Mutations in a nanobody against UPF0102 protein ENN18_05440

The target is UPF0102 protein ENN18_05440, a bacterial protein, and the binder is a nanobody of 120 residues. Every structure and every outcome here is computed, not measured: models of the interfaces are generated and then scored to predict the effect on binding. Residues are numbered sequentially along each chain, not by an antibody scheme.

Target sequence: MDKILAGKKGEDLAIKFLKKAGYIILARNYRDSMGEVDIIAEEDGALVFIEVKSRGSLRYGDPKEAITAHKKRQLSRTALAFINKNGLFSQRARFDVVTIQFVGGQPQFELIKNAFDVSY

Starting binder sequence: QVQLQESGGGLVQPGGSLRLSCAASGSIFRLSIMGWYRQDPGKGRELVALIFRGSLTNYAGSVKGRFTISRDNAKNTVYLEMSSLKPEDTAVYYCNAPVYADGYDPQDFWGQGTQVTVSS

In silico complex, binder last:
Amino acid sequence: MDKILAGKKGEDLAIKFLKKAGYIILARNYRDSMGEVDIIAEEDGALVFIEVKSRGSLRYGDPKEAITAHKKRQLSRTALAFINKNGLFSQRARFDVVTIQFVGGQPQFELIKNAFDVSY
Amino acid sequence: QVQLQESGGGLVQPGGSLRLSCAASGSIFRLSIMGWYRQDPGKGRELVALIFRGSLTNYAGSVKGRFTISRDNAKNTVYLEMSSLKPEDTAVYYCNAPVYADGYDPQDFWGQGTQVTVSS
Repeated sequence: MDKILAGKKGEDLAIKFLKKAGYIILARNYRDSMGEVDIIAEEDGALVFIEVKSRGSLRYGDPKEAITAHKKRQLSRTALAFINKNGLFSQRARFDVVTIQFVGGQPQFELIKNAFDVSY
Repeated sequence: QVQLQESGGGLVQPGGSLRLSCAASGSIFRLSIMGWYRQDPGKGRELVALIFRGSLTNYAGSVKGRFTISRDNAKNTVYLEMSSLKPEDTAVYYCNAPVYADGYDPQDFWGQGTQVTVSS
């Protein structure tokens, strides 16, 4: 199975879902020296950093629990770098997670707002 | 490539008003964030205002309440309405567009600058 192609298809589907949910996409696959963020968007007056999780496996754990402490730290550092570069220190910001699971060949989405707090 | 063209600078009395414009052209497909910076002689460029593709804005504290940034996404043009101008606002004003593309490092595009001089 080509995980790279499956991951990109998942991100494309997540973007379509997020747009329908009222998100305005600012960047995808953002990368800097601190790490990567799958999607950066604005929604309801907030700057949103979004991780996309594909649930093709048989694991059924809480999506919040699926994000490791290491990943949370990486996302936090990358978000701070983006904020600092753009001078957005007073801007309300949060981390969201989108999960995708195929059920009967159809994508099922879960959007988890404020999925985790900044990790030190 | 992205090209940014500023206009609207000039000489104005204290308390006066000016409107700056920044027209973007070229490969403008993903201009999600645009803004204005200003520079005094011998200093670095300081943020004045940012505007996101949606509706989020951010202002430097020194201009909040006096300056208004807006954008016309159909024309790929950003405006800075400056009112209650003070001698401290005298600077070269630069338009900026950071471009965050898929998998690419961010690129900053800058205009050539427009002089604003506030003097009696």

In the starting model, the binder's CDR2 and CDR3 do most of the work, with help from Ser32 in CDR1. Binder Phe52 packs on target Leu26 and Leu88, while binder Gly54, Ser55 and Leu56 form backbone hydrogen bonds to target Glu42. In CDR3, binder Tyr100 packs on target Tyr30 and Phe82, and binder Asp102 forms a salt bridge with target Arg28. This design is the first incumbent. A mutant replaces it only if its predicted binding is better, and each later mutant is built on the incumbent of the moment.

Problem: The mutation is p.Leu56Val, in CDR2. Leu56 makes a backbone hydrogen bond to target Glu42, and its side chain packs on Glu42, Gly45, Leu47 and Gln91. If this mutant were made, would it be expected to lose grip on the target?

Solution: Yes, its grip is predicted to loosen by a large margin, so the incumbent stays. No reliable interface is modelled, so there are no new contacts to read. Valine is shorter than leucine and brings no polar group in exchange, which may leave it with too little to offer Glu42 and its neighbours.

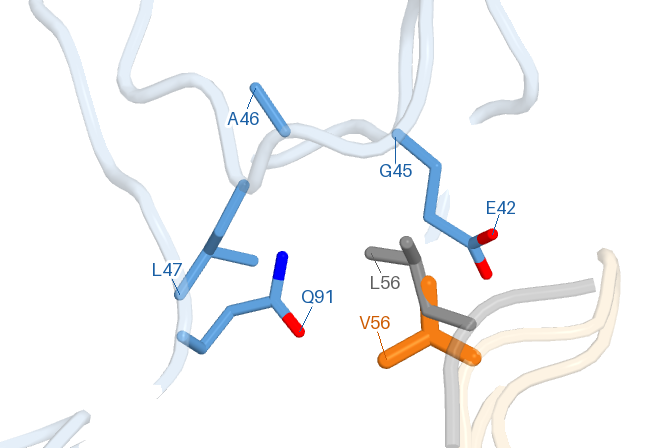
Binder p.Leu56Val near target Glu42, Gly45, Ala46, Leu47 and Gln91, with the old side chain in gray, the new one in orange and the target's residues in blue. Throughout, dashed lines are the polar contacts of just the one model drawn; only those that persist from model to model count as bonds in the text.

Problem: The mutation is p.Val99Leu, in CDR3. Val99 has no lasting contact with the target. Does it hurt or help the binder's predicted binding?

Solution: Neither; the mutant is predicted to perform about as well as the incumbent, which stays. Leu99 finds no lasting contact either. One greasy side chain replaces another away from the target, which probably explains the flat result.

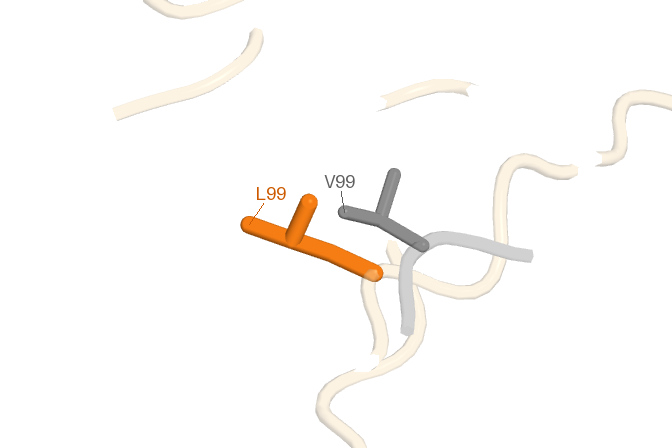
Binder p.Val99Leu, with no target residue close enough to be drawn.

Problem: The mutation is p.Arg53Asp, in CDR2. Arg53 packs on target Ile24. What is the expected affinity change for this mutant?

Solution: A large decrease, by prediction, and the incumbent stays. The model gives no dependable placement for Asp53. The swap turns a positive charge negative in a loop that rests against the acidic target residue Glu42, so repulsion is a plausible cause.

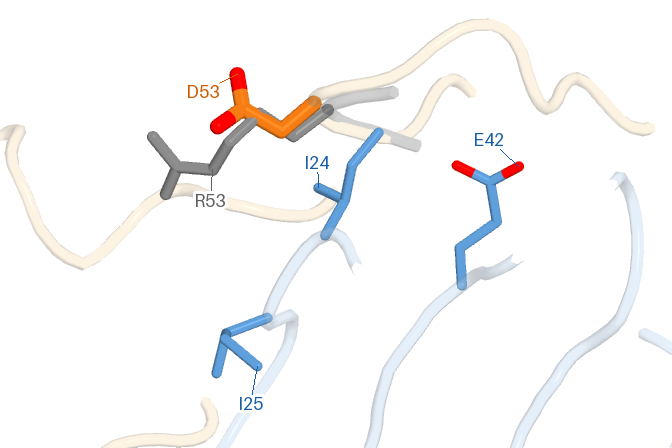
Binder p.Arg53Asp near target Ile24, Ile25 and Glu42.

Problem: The mutant is p.Gly54Asn + p.Pro98His. Gly54, in CDR2, makes a backbone hydrogen bond to target Glu42; Pro98, in CDR3, has no firm contact. Which direction does predicted binding move?

Solution: Downward, and far. The incumbent stays. The interface is not modelled with confidence, and the pair cannot be separated. One possibility is that asparagine adds bulk where glycine has no side chain, crowding the loop against Glu42.

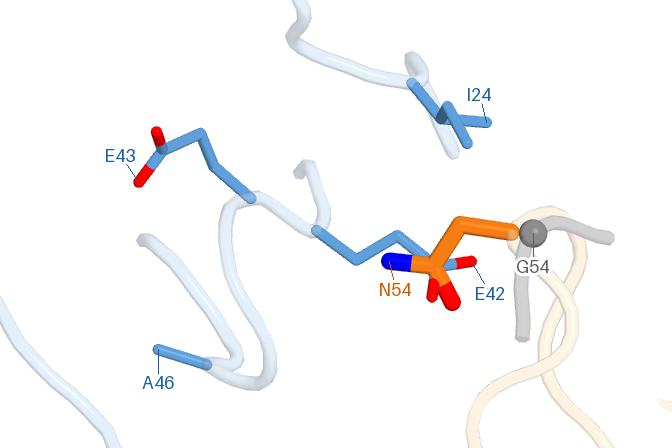
Binder p.Gly54Asn, laid onto the earlier design's pose, near target Ile24, Glu42, Glu43 and Ala46.

Problem: The mutation is p.Phe52Leu, in CDR2. Phe52 packs on target Leu26 and Leu88. Is it correct to say that this mutant is predicted to outperform the incumbent?

Solution: Correct; it is predicted to bind better, and it becomes the new incumbent, carrying Leu52 forward. Leu52 still packs on target Leu26 and now also on Glu42, though no longer on Leu88. Elsewhere, binder Thr57 gains a backbone hydrogen bond to target Gln91, while Ser55 loses its own to Glu42. Leucine stays greasy but is smaller than phenylalanine, which may ease the fit.

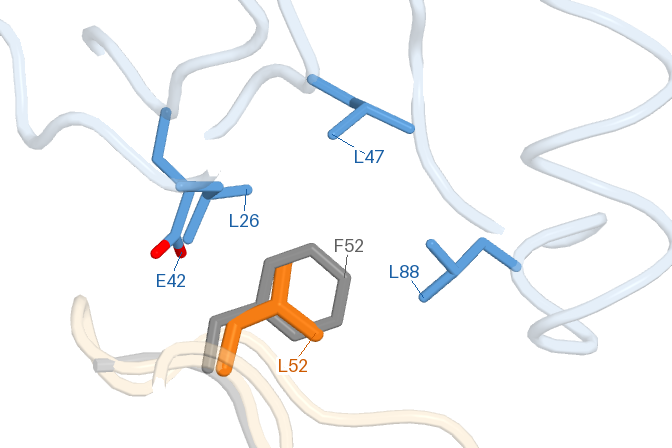
Binder p.Phe52Leu near target Leu26, Glu42, Leu47 and Leu88.

Problem: The mutant is p.Leu56Ser + p.Asn58Leu, both in CDR2. Leu56 makes a backbone hydrogen bond to target Glu42 and packs on Glu42 and Gly45. The side chain of Asn58 hydrogen-bonds to the backbone of target Gly87. Might this change make a weaker binder?

Solution: Yes, a much weaker one, by prediction. The incumbent stays. No trustworthy pose emerges, and the two mutations cannot be told apart here. A leucine side chain cannot form the hydrogen bond that Asn58 makes, so that loss may contribute.

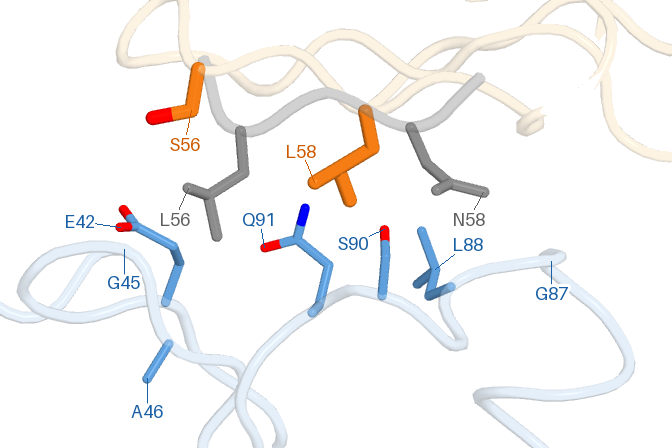
Binder p.Leu56Ser and p.Asn58Leu near target Glu42, Gly45, Ala46, Gly87, Leu88, Ser90 and Gln91.

Problem: The mutant is p.Ser55Thr + p.Leu56Phe + p.Tyr100Phe. Ser55 only grazes target Glu42. Leu56 hydrogen-bonds to Glu42 through its backbone and packs on Glu42 and Gly45. Tyr100, in CDR3, packs on target Tyr30 and Phe82 and hydrogen-bonds to Asn86. Would this mutant be expected to lose its grip?

Solution: Yes, its grip is predicted to loosen greatly, and the incumbent stays. The model cannot settle the interface, and three changes at once leave the blame shared. Phenylalanine lacks tyrosine's hydroxyl group, so losing the bond to Asn86 may be part of it.

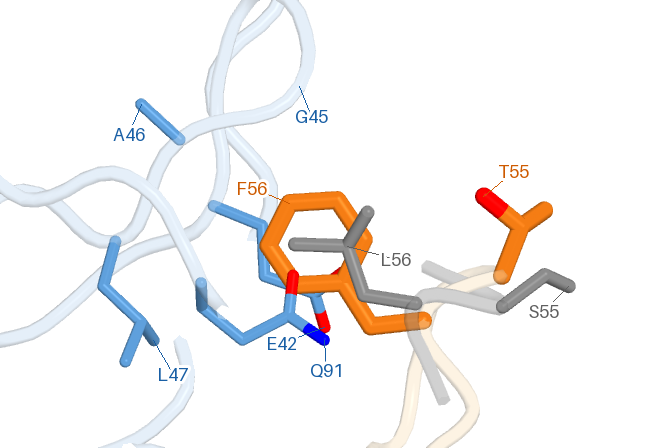
Binder p.Leu56Phe and p.Ser55Thr near target Glu42, Gly45, Ala46, Leu47 and Gln91.

Problem: The mutation is p.Leu50His, in CDR2. Leu50 lies lightly against target Asn86 and Leu88. Does it hurt or help predicted binding?

Solution: It hurts, plainly though not drastically, and the incumbent stays. The side chain of His50 hydrogen-bonds to the backbone of target Asn86 and packs on that residue, so the listed contacts look richer, not poorer. They do not explain the decline. Histidine's greater polarity beside Leu88 is one possible cost.

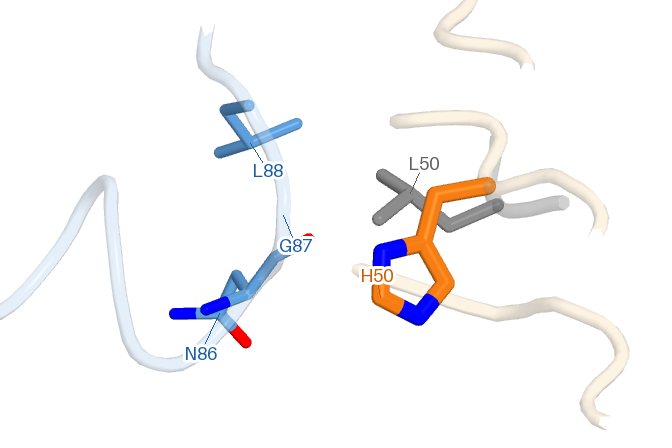
Binder p.Leu50His near target Asn86, Gly87 and Leu88.

Problem: The mutation is p.Asp105Gln, in CDR3. Asp105 makes only faint contact with target Arg31 and Asp32. What is the expected affinity change?

Solution: None to speak of, by prediction, so the incumbent stays. Gln105 has no lasting contact, and binder Arg53 loses a side-chain hydrogen bond to the backbone of target Ile25. Asp105 sits between a positive and a negative target residue, so giving up its charge may cost little.

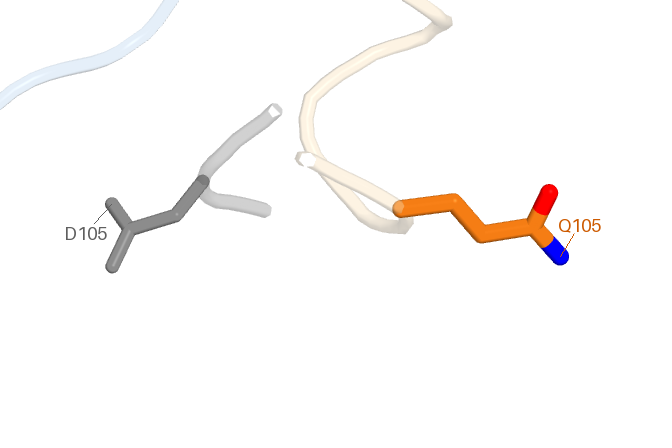
Binder p.Asp105Gln, with the old binder laid onto the new pose and no target residue close enough to be drawn.

Problem: The mutant is p.Leu50Asp + p.Leu52Ser, both in CDR2. Leu50 grazes target Asn86 and Leu88; Leu52 packs on target Leu26 and Glu42. Which way does predicted binding move?

Solution: Sharply downward, and the incumbent stays. No firm interface is modelled. Both mutations replace a greasy side chain with a polar or charged one near target leucines, a likely poor match, but their separate shares are unknown.

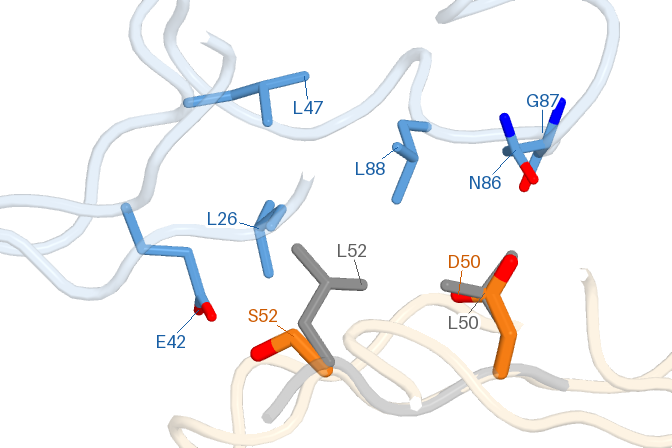
Binder p.Leu52Ser and p.Leu50Asp, laid onto the earlier design's pose, near target Leu26, Glu42, Leu47, Asn86, Gly87 and Leu88.

Problem: The mutant is p.Leu52Ile + p.Pro98Ala. Leu52 packs on target Leu26 and Glu42, and Pro98 lightly meets Asn86. Is it correct to say that this mutant is predicted to outperform the incumbent?

Solution: Incorrect; it is predicted to fall far short, and the incumbent stays. The model offers no reliable contacts. Isoleucine is as greasy as leucine but differently shaped, so shape may matter at position 52, although Ala98 could share the blame.

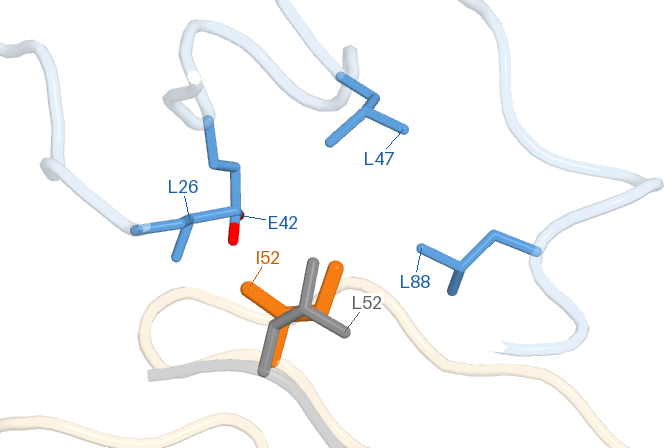
Binder p.Leu52Ile near target Leu26, Glu42, Leu47 and Leu88.

Problem: The mutant is p.Ser55Gly + p.Tyr104Asp. Ser55 skims target Glu42, and Tyr104, in CDR3, lightly meets target Asn29 and Arg31. Might this change make a weaker binder?

Solution: Not weaker; stronger, by prediction. It becomes the incumbent, so Gly55 and Asp104 join Leu52. Gly55 still skims Glu42, and Asp104 has no lasting contact, so the contacts do not account for the gain. A negative charge in the neighbourhood of target Arg31 could help at a distance, but the two mutations are not separated.

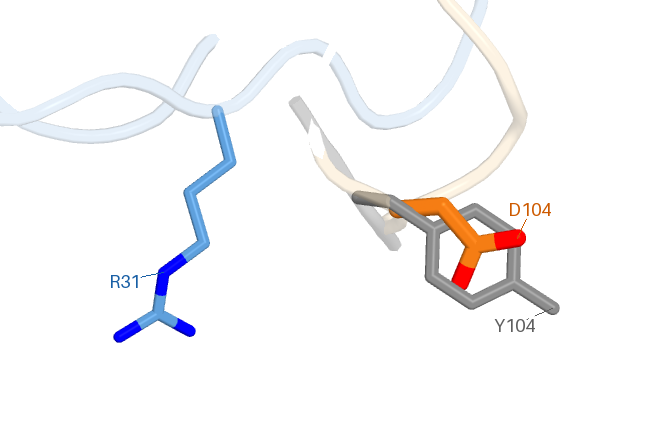
Binder p.Tyr104Asp near target Arg31.

Problem: The mutation is p.Leu56Ser, now on its own. Leu56 makes its backbone hydrogen bond to target Glu42 and packs on Glu42, Gly45 and Gln91. Would this mutant be expected to lose grip?

Solution: Yes, its grip is predicted to loosen, though not severely, and the incumbent stays. Ser56 keeps the backbone bond and adds a side-chain hydrogen bond to Glu42. Binder Leu47 gains packing on target Gly87, but binder Leu52 no longer packs on target Leu26, and Thr57 loses its backbone bond to Gln91. The polar gain probably does not repay the lost packing.

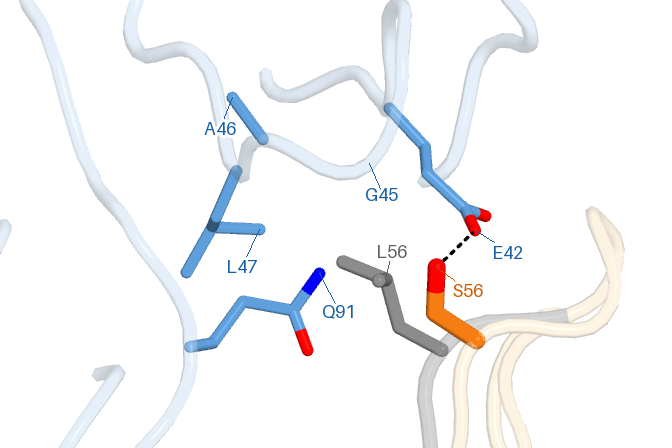
Binder p.Leu56Ser near target Glu42, Gly45, Ala46, Leu47 and Gln91.

Problem: The mutant is p.Ser32Val + p.Ile33Gln + p.Gly54Val. In CDR1, the side chain of Ser32 hydrogen-bonds to the backbone of target Leu26 and packs on it, while Ile33 packs on target Phe82 and Asn86. Gly54 makes its backbone bond to Glu42. Does the change hurt or help predicted binding?

Solution: It hurts badly, and the incumbent stays. No dependable pose is found. Valine cannot make the side-chain hydrogen bond that Ser32 makes, which may matter, but the three mutations are not resolved from one another.

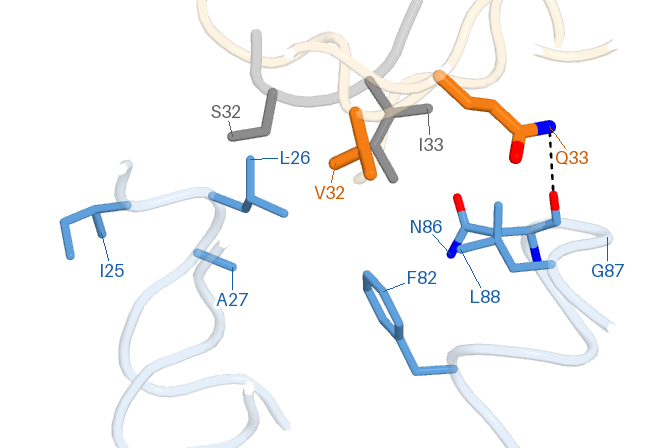
Binder p.Ile33Gln and p.Ser32Val near target Ile25, Leu26, Ala27, Phe82, Asn86, Gly87 and Leu88.

Problem: The mutant is p.Leu52Ile + p.Pro98Ser. Leu52 packs on target Leu26 and Glu42; Pro98 makes slight contact with Asn86. What is the expected affinity change?

Solution: A large decrease, by prediction, and the incumbent stays. Again the interface cannot be modelled reliably. Ile52 has now failed with two different partners at position 98, which points towards the shape of isoleucine without proving it.

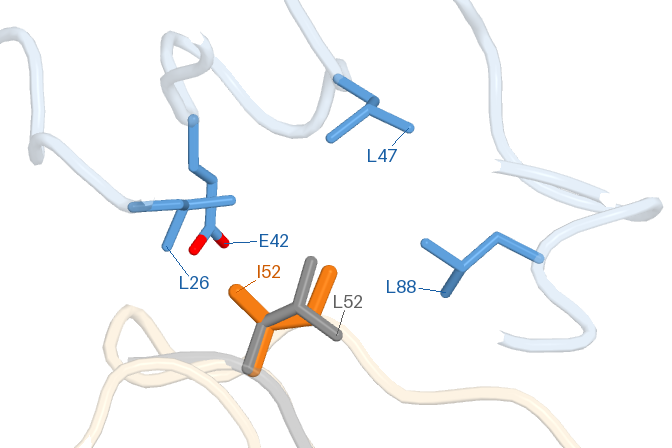
Binder p.Leu52Ile near target Leu26, Glu42, Leu47 and Leu88.

Problem: The mutant is p.Phe29Ser + p.Leu56Ser + p.Pro98Ile. Phe29, in CDR1, has no lasting contact. Leu56 bonds to target Glu42 through its backbone and packs on Glu42, Gly45 and Gln91. Pro98 slightly touches Asn86. Which direction does predicted binding move?

Solution: Upward, and this mutant becomes the incumbent with all three mutations. Ser56 keeps its backbone bond to Glu42 and adds hydrogen bonds to Glu42 and Gln91. Ser29 still meets nothing, and Ile98 still only touches Asn86. Binder Asn58 trades its bond to the Gly87 backbone for packing on Leu88 and a bond to Gln91, and Gly103 gains a backbone bond with Arg28. Ile33 loses its packing on Phe82, and Thr57 its bond to Gln91. Since p.Leu56Ser alone is predicted to hurt in the same background, its companions seem to matter, but which one is unresolved.

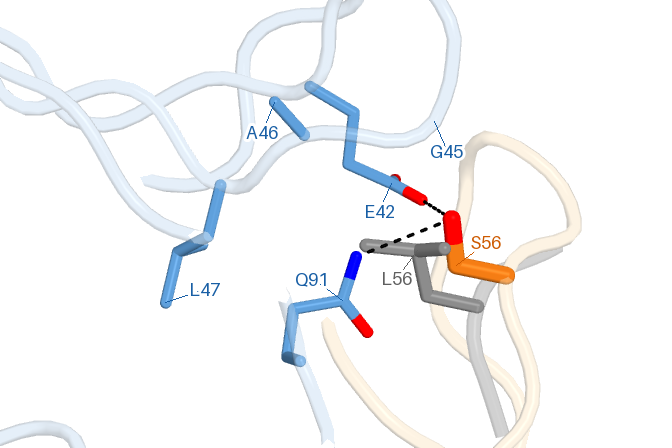
Binder p.Leu56Ser near target Glu42, Gly45, Ala46, Leu47 and Gln91.

Problem: The mutant is p.Ile33Tyr + p.Gly54Lys + p.Tyr100His. Ile33 packs on target Asn86, and Gly54 makes its backbone bond to Glu42. Tyr100 packs on Ala27, Tyr30, Phe82 and Asn86 and hydrogen-bonds to Asn86. Is it correct to say that this mutant is predicted to outperform the incumbent?

Solution: Incorrect; it is predicted to underperform by a wide margin, and the incumbent stays. No settled interface is modelled. Histidine has a smaller ring than tyrosine and may fill the space beside Tyr30 and Phe82 less well, but the other two mutations could be equally responsible.

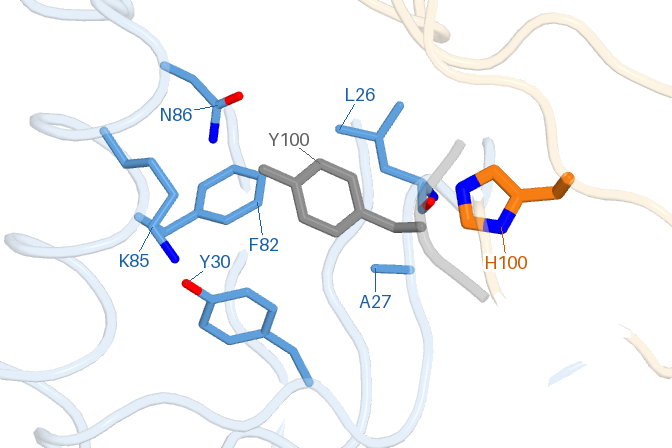
Binder p.Tyr100His, laid onto the earlier design's pose, near target Leu26, Ala27, Tyr30, Phe82, Lys85 and Asn86.

Problem: The mutation is p.Leu50His once more, now in the newer background. Leu50 rests lightly on target Asn86, Gly87 and Leu88. Might it make a weaker binder?

Solution: Yes, a weaker binder, by prediction, and the incumbent stays. The side chain of His50 again hydrogen-bonds to the backbone of Asn86. As before, that extra bond does not pay off, perhaps because a polar ring suits the surroundings of Leu88 less well than leucine does.

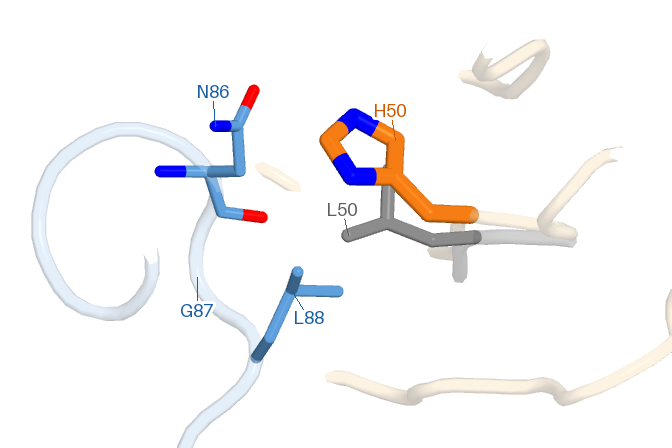
Binder p.Leu50His near target Asn86, Gly87 and Leu88.

The last incumbent is therefore the overall best, and it is predicted to bind far better than the starting design. It carries p.Phe29Ser + p.Phe52Leu + p.Ser55Gly + p.Leu56Ser + p.Pro98Ile + p.Tyr104Asp.

Final binder sequence: QVQLQESGGGLVQPGGSLRLSCAASGSISRLSIMGWYRQDPGKGRELVALILRGGSTNYAGSVKGRFTISRDNAKNTVYLEMSSLKPEDTAVYYCNAIVYADGDDPQDFWGQGTQVTVSS

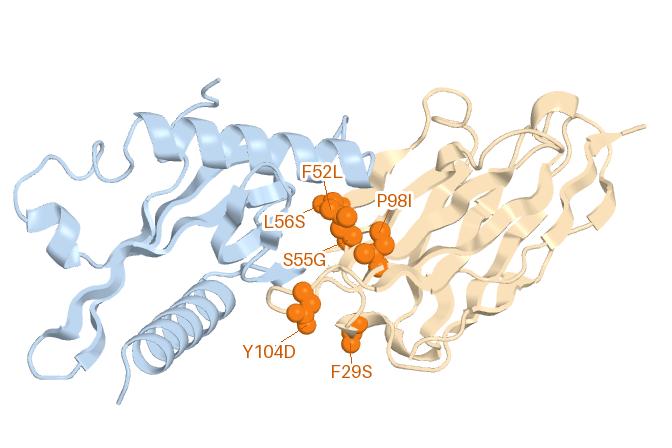
The whole final complex, with the target in pale blue, the binder in pale orange and the side chains that differ from the start as orange spheres.

What does this target want from a binder? In CDR2, the predictions favor leucine at position 52, against target Leu26 and Glu42: it beats phenylalanine outright, while isoleucine and serine appear only in failing combinations. Leucine is also favored at position 50, where histidine alone falls behind twice. Arg53 should stay positive, since aspartate alone is strongly disfavored. Gly54 is best left without a side chain; asparagine, valine and lysine all sit in failing groups, though never alone.

Position 56 depends on its surroundings. Valine alone fails badly and serine alone does worse, yet serine belongs to the best design, where it hydrogen-bonds to target Glu42 and Gln91. Asn58 is worth keeping for its hydrogen bonds, with the caution that leucine there was tried only alongside another mutation.

In CDR3, Tyr100 offers an aromatic ring to target Tyr30 and Phe82 and a hydrogen bond to Asn86; phenylalanine and histidine both appear in failing groups. Asp102 was never varied, but its modelled salt bridges with target Lys8 and Arg28 argue for a negative charge. In CDR1, Ser32 and Ile33 also look worth keeping, on evidence from combinations alone. Positions 99 and 105 tolerate the single changes tried. Above all, the predictions warn against negative charge at position 53, and against judging a mutation only by the number of contacts it gains.